User: The target is the transcription regulator PadR N-terminal domain-containing protein from Amycolatopsis.

Target sequence: MEISQLLKGVLDLAVLAVLRGEDGYGYDVLRRLRIAGLQEVGDASVYGTLRRLYKAGLLTSYVVPSEEGPHRKYYSLNEPGRQRLEESGQTWRTFATTMNSLLGEAA

Starting nanobody, numbered sequentially along the chain: QLQLVESGGGLVQAGGSLRLSCTASGRADRIGWFRQGPGKEREFVALINTASGKIYYADSVKGRFTISRDNAKNTLYLQMNSLKSEDTAVYYCAALERRRGTGALRAYWGKGTRVTVSS

Predicted complex (target, then binder):
């Protein structure tokens, strides 16, 4: 199983988790995902995920004008998004514990 | 933790004026106003770069709104003139700080103050 196939199943959760700490624009979110260890994540996937989560009512957005560069559209986690992150995070933790146990790793 | 408290919202007739105030518990790289109309996204209204003093306005409010601040009181103002029904929104005071090591900003928001412009 390629890491890119695993990412397809969890990218929504990863993006929500990044935004829990701080608002971010698209490239900023991509950079934070890669720094966290998701080096294979592509920019199109992250931008598409942000748009999908926004359309689903889990994010809000705002534009900040810039003195020296492009204005940037920031995404912010709203209350429905925080709830989704909490619920999906628990599902993930249970799943990850089960998978680690099946693989013979220490829990 | 930076705290922001807005005041001055209310009901006003079209063509009228209103002045919003925001007190801040600290300083930020940029400070200003955003608004969110019914069923709409939060949109930029006016911002001040606190170091340079440079001011930015959304095109929809240029010539009608004026942002200013009183540094002694750590208070930000938004003077709103020639109000239109389209200006009806919850107005949020905002402070933006540059995050260490990136070009990204962290936003702090007030609770908002409601402005209703009637025909």
């Amino acid at each position: 199983m390629e890491i890119s196939q695993l990412l397809k199943g969890v990218l929504d959760l990863a993006v929500l988790a990044v935004l829990r700490g701080e608002d971010g624009y698209g490239y900023d979110v991509l950079r934070r995902l890669r720094i966290a260890g998701l080096q294979e994540v592509g920019d199109a996937s992250v931008y598409g995920t942000l748009r999908r989560l926004y359309k689903a009512g889990l994010l809000t957005s705002y534009v900040v004008p810039s003195e020296e560069g492009p204005h940037r559209k920031y995404y912010s986690l709203n209350e429905p998004g925080r709830q989704r992150l909490e619920e999906s995070g628990q599902t993930w933790r249970t799943f990850a514990t089960t998978m680690n146990s099946l693989l013979g790793e220490a829990a | 933790q930076l705290q922001l408290v807005e005041s001055g919202g209310g009901l006003v007739q079209a063509g009228g004026s209103l002045r919003l105030s925001c007190t801040a518990s600290g300083r930020a790289d940029r400070i200003g106003w955003f608004r969110q109309g019914p069923g709409k996204e939060r949109e930029f209204v006016a911002l001040i770069n606190t170091a340079s003093g440079k001011i930015y306005y959304a095109d929809s409010v240029k010539g009608r709104f004026t942002i200013s601040r009183d540094n002694a009181k750590n208070t930000l103002y938004l003077q709103m003139n020639s109000l239109k029904s389209e200006d009806t929104a919850v107005y949020y005071c905002a402070a933006l700080e540059r995050r260490r090591g990136t070009g990204a900003l962290r936003a702090y928001w007030g609770k908002g103050t409601r402005v209703t412009v009637s025909s």

Reply: All structures and binding outcomes here come from a computational model's assessment of predicted interfaces, not from measurement.

User: Binder Thr102 rests against target Arg31, and binder Arg106 forms a salt bridge with target Glu22. What would you expect from T102W with R106N?

Reply: Expect weaker binding, likely. The mutant cannot be placed reliably on the target. Added bulk or lost charge could be responsible.

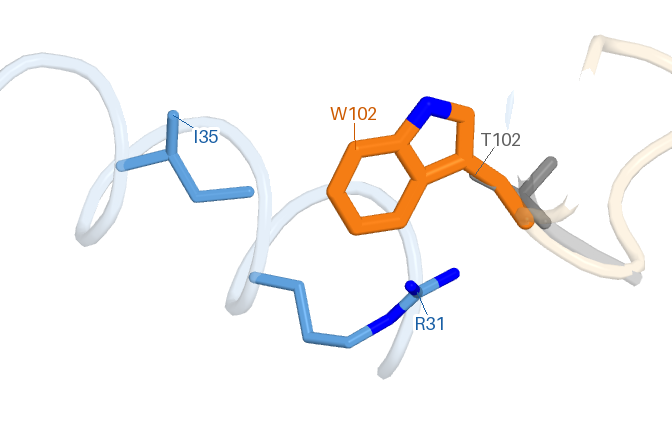
T102W near target Arg31 and Ile35, with the old side chain gray, the new one orange and target residues blue. Throughout, dashed lines are the polar contacts of just the one model drawn; a bond that most other predictions lack is treated as absent in the text.

User: Binder Glu97 has no consistent target contact. Does E97R hurt binding?

Reply: No, it is predicted to help, and this mutant becomes the parent sequence, the base for further changes. Arg97 finds no consistent partner either, so contacts don't explain the gain.

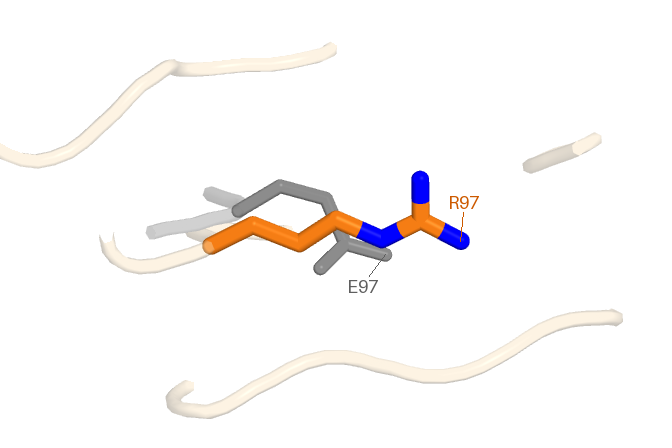
E97R, with no target residue close enough to draw.

User: Binder Tyr56 lies against target Pro65 and Glu67, hydrogen-bonding to the latter. Tell me plainly whether Y56M helps or harms.

Reply: It harms predicted binding greatly, and no dependable binding geometry emerges. Methionine may miss the polar contact that tyrosine's hydroxyl provides.

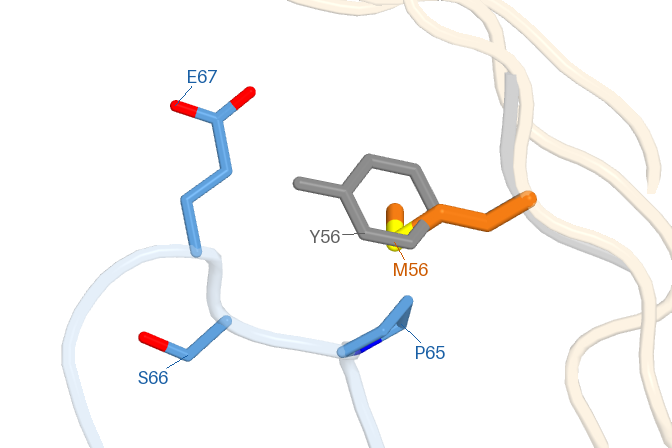
Y56M laid onto the parent's pose, beside target Pro65, Ser66 and Glu67.

User: Binder Arg30 hydrogen-bonds to the target's Pro65 backbone, and binder Arg106 pairs with target Glu22. What would you expect from R30K with R106L?

Reply: Expect much weaker binding. Lys30 keeps the hydrogen bond, and binder Ala107 gains contact with target Tyr62. Leu106 still touches Glu22 but cannot form the salt bridge, which is the likelier cost.

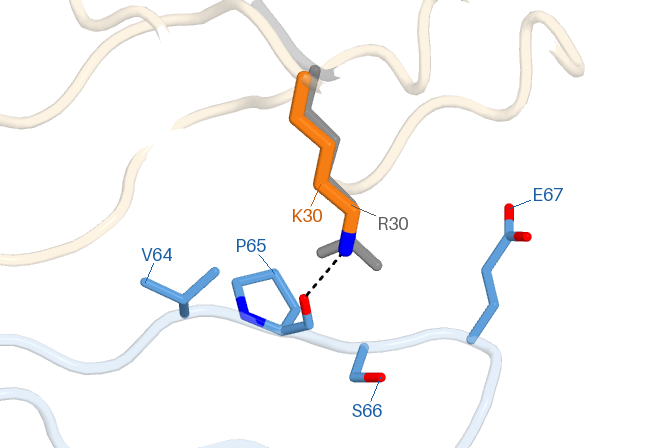
R30K beside target Val64, Pro65, Ser66 and Glu67.

User: Binder Tyr56 meets target Pro65 and Glu67, while binder Leu105 hydrogen-bonds through its backbone to target Tyr74. Does Y56R with L105D hurt?

Reply: No, predicted binding is essentially unchanged, and the parent sequence stays. Asp105 keeps the backbone bond, though binder Phe34 loses target Tyr62. Arg56 hydrogen-bonds to the target's Ser66 backbone, perhaps supplying a polar anchor that methionine lacks.

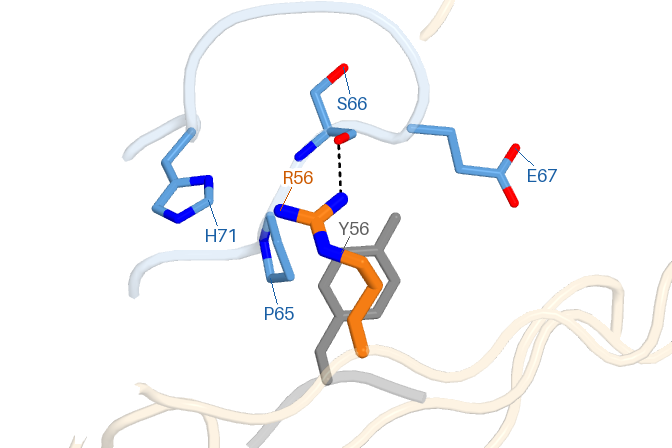
Y56R near target Pro65, Ser66, Glu67 and His71.

User: Binder Leu47 touches target Pro65. Binder Arg99 forms salt bridges with target Glu22 and Asp28, near the target's like-charged Arg32. Does L47I with R99D help or harm?

Reply: Neither, really, in the prediction, so neither is kept. Both new residues lack stable contacts, and binder Tyr56 loosens its hold, while binder Phe34, Glu41 and Asn49 gain contacts. Those gains and relief from Arg32 repulsion may offset the lost bridges.

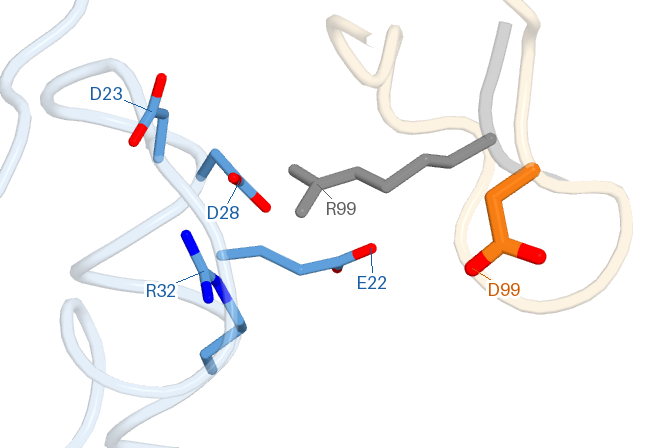
R99D near target Glu22, Asp23, Asp28 and Arg32.

User: Binder Asn49 hydrogen-bonds to target Glu67, and binder Ala104 nestles against target Tyr25 and Asp28. What would you expect from N49K with A104W?

Reply: Expect far weaker binding, with no trustworthy placement of the binder. Tryptophan may be too large for alanine's space, though the lysine could also contribute.

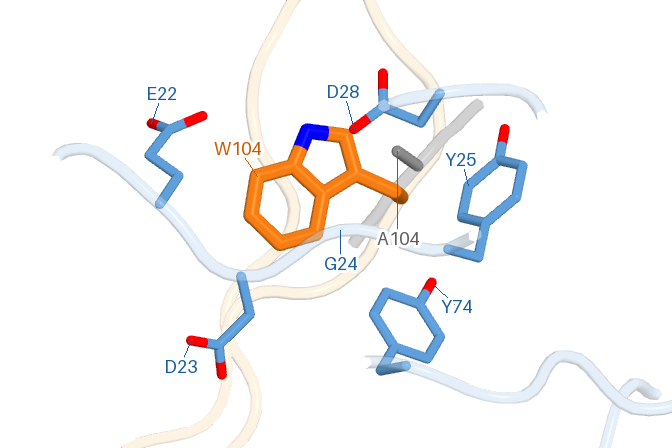
A104W near target Glu22, Tyr25, Asp28 and Tyr74.

User: Binder Arg30 bonds to the target's Pro65 backbone, and the binder's Leu105 backbone to target Tyr74. Does R30H with L105K hurt?

Reply: Yes, it hurts modelled binding badly. His30 loses the hydrogen bond and only grazes target Glu67, while Lys105 keeps its backbone bond. An unreplaced bond at 30 or the new charge at 105 might explain it.

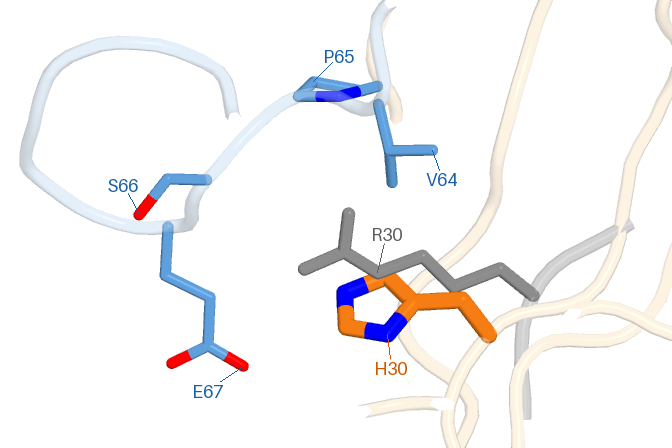
R30H beside target Val64, Pro65, Ser66 and Glu67.

User: Binder Arg99 bridges to target Glu22 and Asp28, and binder Arg106 shares Glu22. Tell me plainly whether R99K with R106H helps or harms.

Reply: It harms predicted binding severely. Lys99 retains only the Glu22 bridge, and His106 offers Glu22 a hydrogen bond in place of a salt bridge. Since the R99D mutant is tolerated, suspicion falls more on position 106.

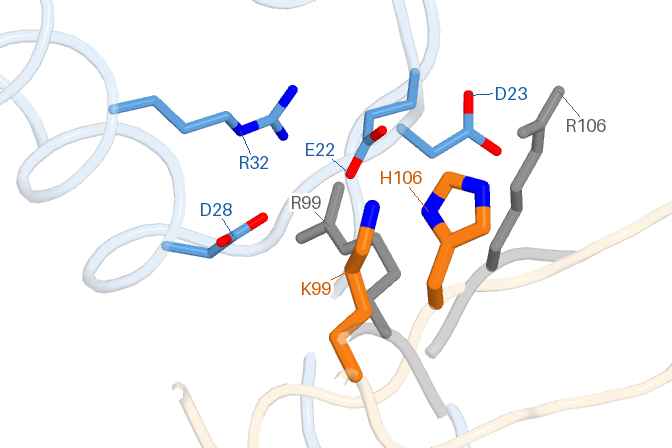
R99K and R106H near target Glu22, Asp23, Asp28 and Arg32.

User: Binder Ser52 just brushes target Glu67, and binder Thr102 leans on target Arg31. What would you expect from S52F with T102A?

Reply: Expect roughly unchanged binding, so the parent sequence stands. Phe52 makes no lasting contact and Ala102 hardly reaches Arg31, suggesting that neither original side chain contributes much.

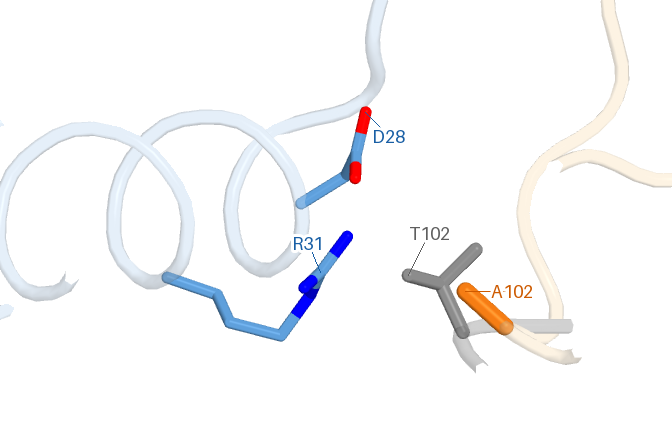
T102A near target Asp28 and Arg31.

User: Binder Thr50 has no regular target partner, while binder Ala104 touches target Tyr25 and Asp28. Does T50V with A104G hurt?

Reply: Yes, computed binding weakens. Val50 remains unengaged, and Gly104 only skims target Tyr25 and Tyr74. Removing alanine's methyl group may loosen the fit and make the loop more flexible.

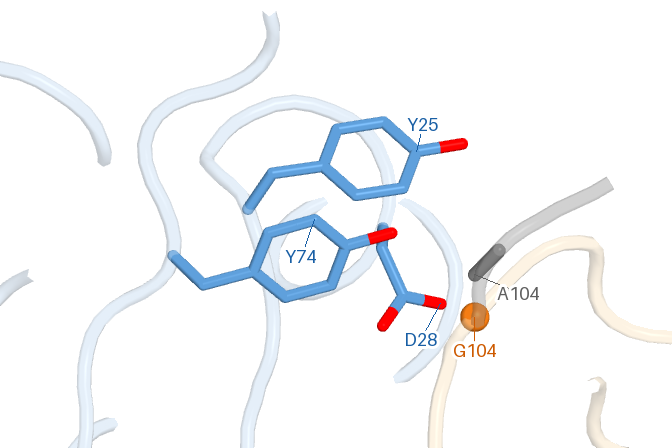
A104G near target Tyr25, Asp28 and Tyr74.

User: Binder Asn49 hydrogen-bonds to target Glu67, and binder Leu96 sits against target Val64. Does N49E with L96D help or harm?

Reply: It harms, by a large predicted margin. Glu49 puts a negative charge against Glu67, and Asp96 loses Val64. The binder's Gly103 backbone gains hydrogen bonds, but its Arg30, Arg99 and Ala104 lose contacts. Repulsion and lost hydrophobic contact are both plausible causes.

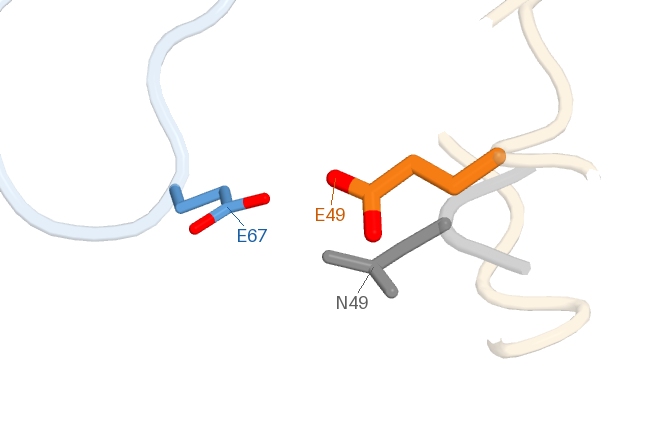
N49E beside target Glu67.

User: Binder Arg30 bonds to the target's Pro65 backbone, and binder Gly103 lightly touches target Tyr25 and Arg72. What would you expect from R30E with G103Y?

Reply: Expect stronger binding, probably, and both changes join E97R in the parent sequence. Glu30 forms a salt bridge with target Arg72, while Tyr103 only brushes target Tyr25 and Tyr27. Among other shifts, binder Ala104 trades Tyr25 for Tyr27, and the binder's Leu105 backbone gains a bond to Tyr25. The new charge pair or the resettled loop could account for the gain.

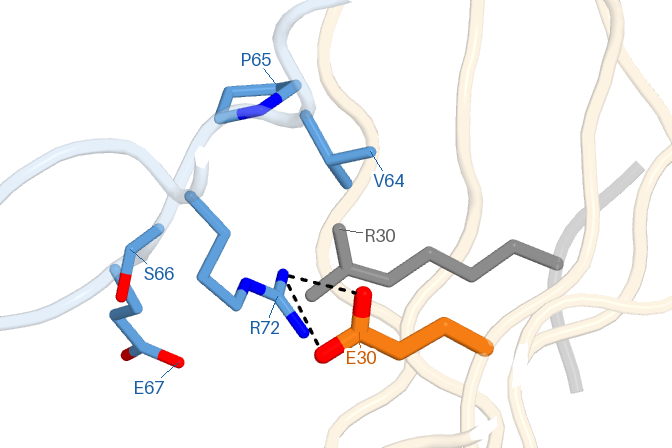
R30E near target Pro65, Glu67 and Arg72.

User: Binder Leu96 contacts target Val64, and the binder's Leu105 backbone bonds to target Tyr25 and Tyr74. Does L96F with L105Y hurt?

Reply: No, it helps in the prediction, and both enter the parent sequence. Phe96 spans target Val64 and Tyr74, while Tyr105 keeps the backbone bonds and lies against target Arg72. Binder Phe34 and Arg42 pick up target Tyr62, and the binder's Tyr103 backbone bonds to Tyr25. The rings probably fill the interface better, though neither can be credited alone.

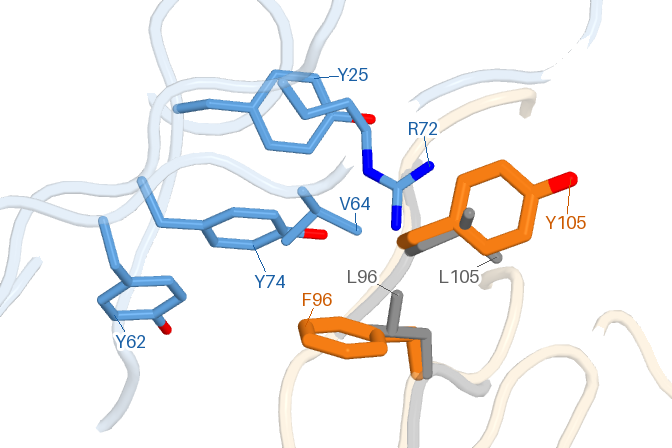
L105Y and L96F among target Tyr25, Tyr62, Val64, Arg72 and Tyr74.

User: Binder Thr102 still rests on target Arg31. Tell me plainly whether T102D helps or harms.

Reply: Neither, really: predicted binding is similar, and threonine stays. Asp102 adds a salt bridge to Arg31 and a hydrogen bond to target Tyr27, but these may only repay the cost of stripping water from its charge.

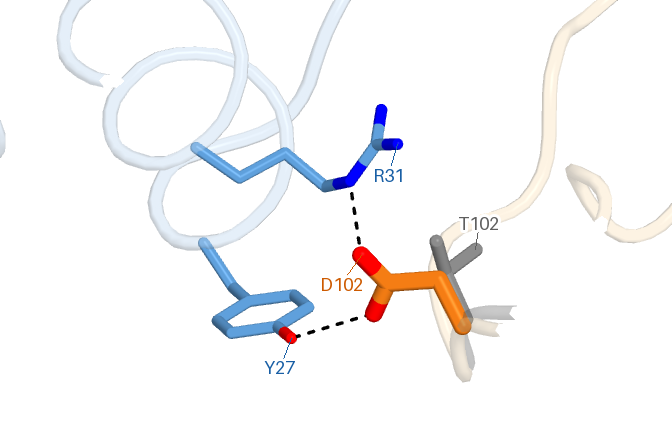
T102D beside target Tyr27 and Arg31.

User: Binder Lys54 forms a salt bridge with target Glu67. What would you expect from K54R?

Reply: Expect roughly unchanged binding, so lysine remains. Arg54 touches Glu67 without the bridge, and binder Phe34 loses target Tyr62. Neither interaction seems decisive.

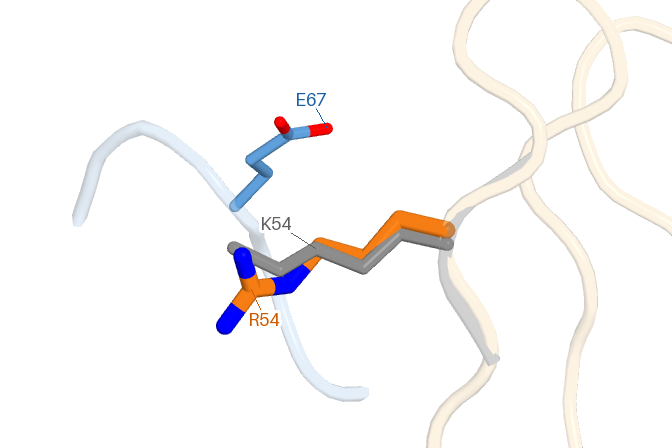
K54R beside target Glu67.

User: Binder Phe96 lies against target Val64 and Tyr74. Does F96V hurt?

Reply: Yes, predicted binding falls sharply, and the binder's placement becomes uncertain. Valine is hydrophobic too, but is probably too short to reach across those residues.

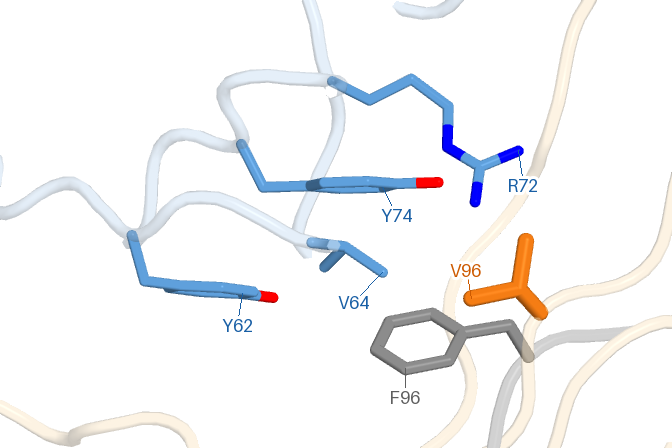
F96V near target Tyr62, Val64, Arg72 and Tyr74.

User: Binder Arg106 pairs with target Glu22, and binder Ala107 touches target Tyr74. Does R106H with A107V help or harm?

Reply: It harms modelled binding. Val107 adds contact with target Asp23 and a backbone bond to Glu22. However, His106 replaces the salt bridge with a hydrogen bond, and binder Tyr105 loses its backbone bond to Tyr74. Mostly neutral histidine seems a poor substitute for arginine here.

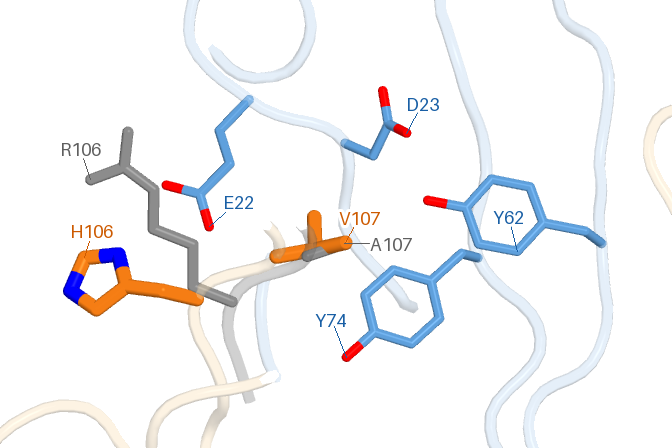
A107V and R106H near target Glu22, Asp23, Tyr62 and Tyr74.

User: Binder Glu30 bridges to target Arg72, and binder Ala104 fits against target Tyr27 and Asp28. What would you expect from E30Q with A104W?

Reply: Expect weaker binding, likely. Gln30 hydrogen-bonds to Arg72 and the target's Pro65 backbone, but loses the charge pairing. Trp104 bonds to Asp28 and touches target Arg32, while binder Arg99 loses its Asp28 bridge. Either the neutralized charge or the added bulk could be responsible.

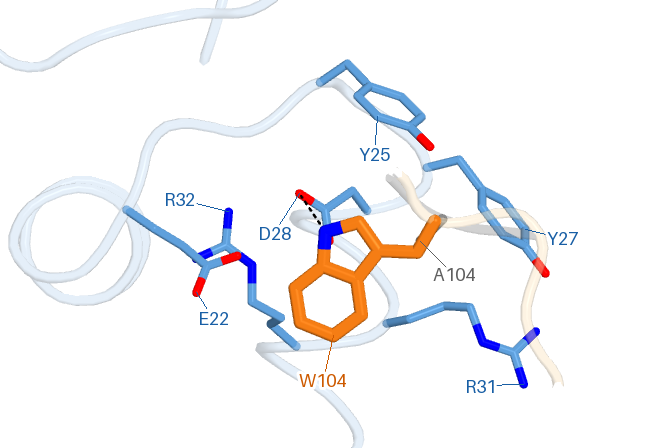
A104W near target Tyr25, Tyr27, Asp28, Arg31 and Arg32.

User: Which design comes out best overall?

Reply: The parent sequence carrying R30E, L96F, E97R, G103Y and L105Y. It is predicted to bind far better than the start, with a confidently modelled interface.

Final sequence: QLQLVESGGGLVQAGGSLRLSCTASGRADEIGWFRQGPGKEREFVALINTASGKIYYADSVKGRFTISRDNAKNTLYLQMNSLKSEDTAVYYCAAFRRRRGTYAYRAYWGKGTRVTVSS

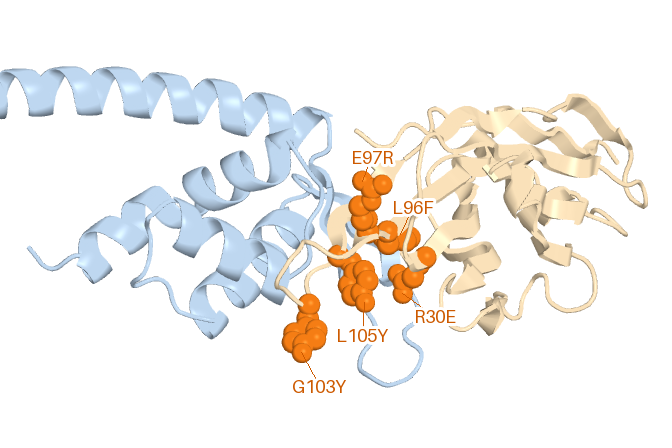
The final complex, with the target pale blue, the binder pale orange and side chains that differ from the start as orange spheres.

User: What does this target want from a binder?

Reply: The predictions favor aromatic side chains against the target's strands: binder Phe96 on Val64 and Tyr74, and binder Tyr105 on Arg72. Binder Phe34 and Trp109 cover target Tyr62, binder Phe44 meets target Pro65, and binder Glu41 bonds to target Tyr54, though no mutant tests these. Backbone bonds from binder positions 103 and 105 hold target Tyr25.

They also favor matched charges, with binder Glu30 facing target Arg72 and binder Arg106 facing target Glu22. Every mutant replacing Arg106 fares worse, although each carries a second change. The same caveat applies to binder Ala104, whose small side chain seems to suit the target helix at Tyr27 and Asp28. Binder position 56 appears to want a hydrogen-bond donor for the target's Pro65 to Glu67 loop, and binder Arg97 is favored for reasons the contacts don't show.

The predictions argue against a short or acidic residue at binder position 96, methionine at 56, glycine or tryptophan at 104, and probably an acid at 49. They give no reward for the extra salt bridge at 102, so an added contact need not mean stronger predicted binding.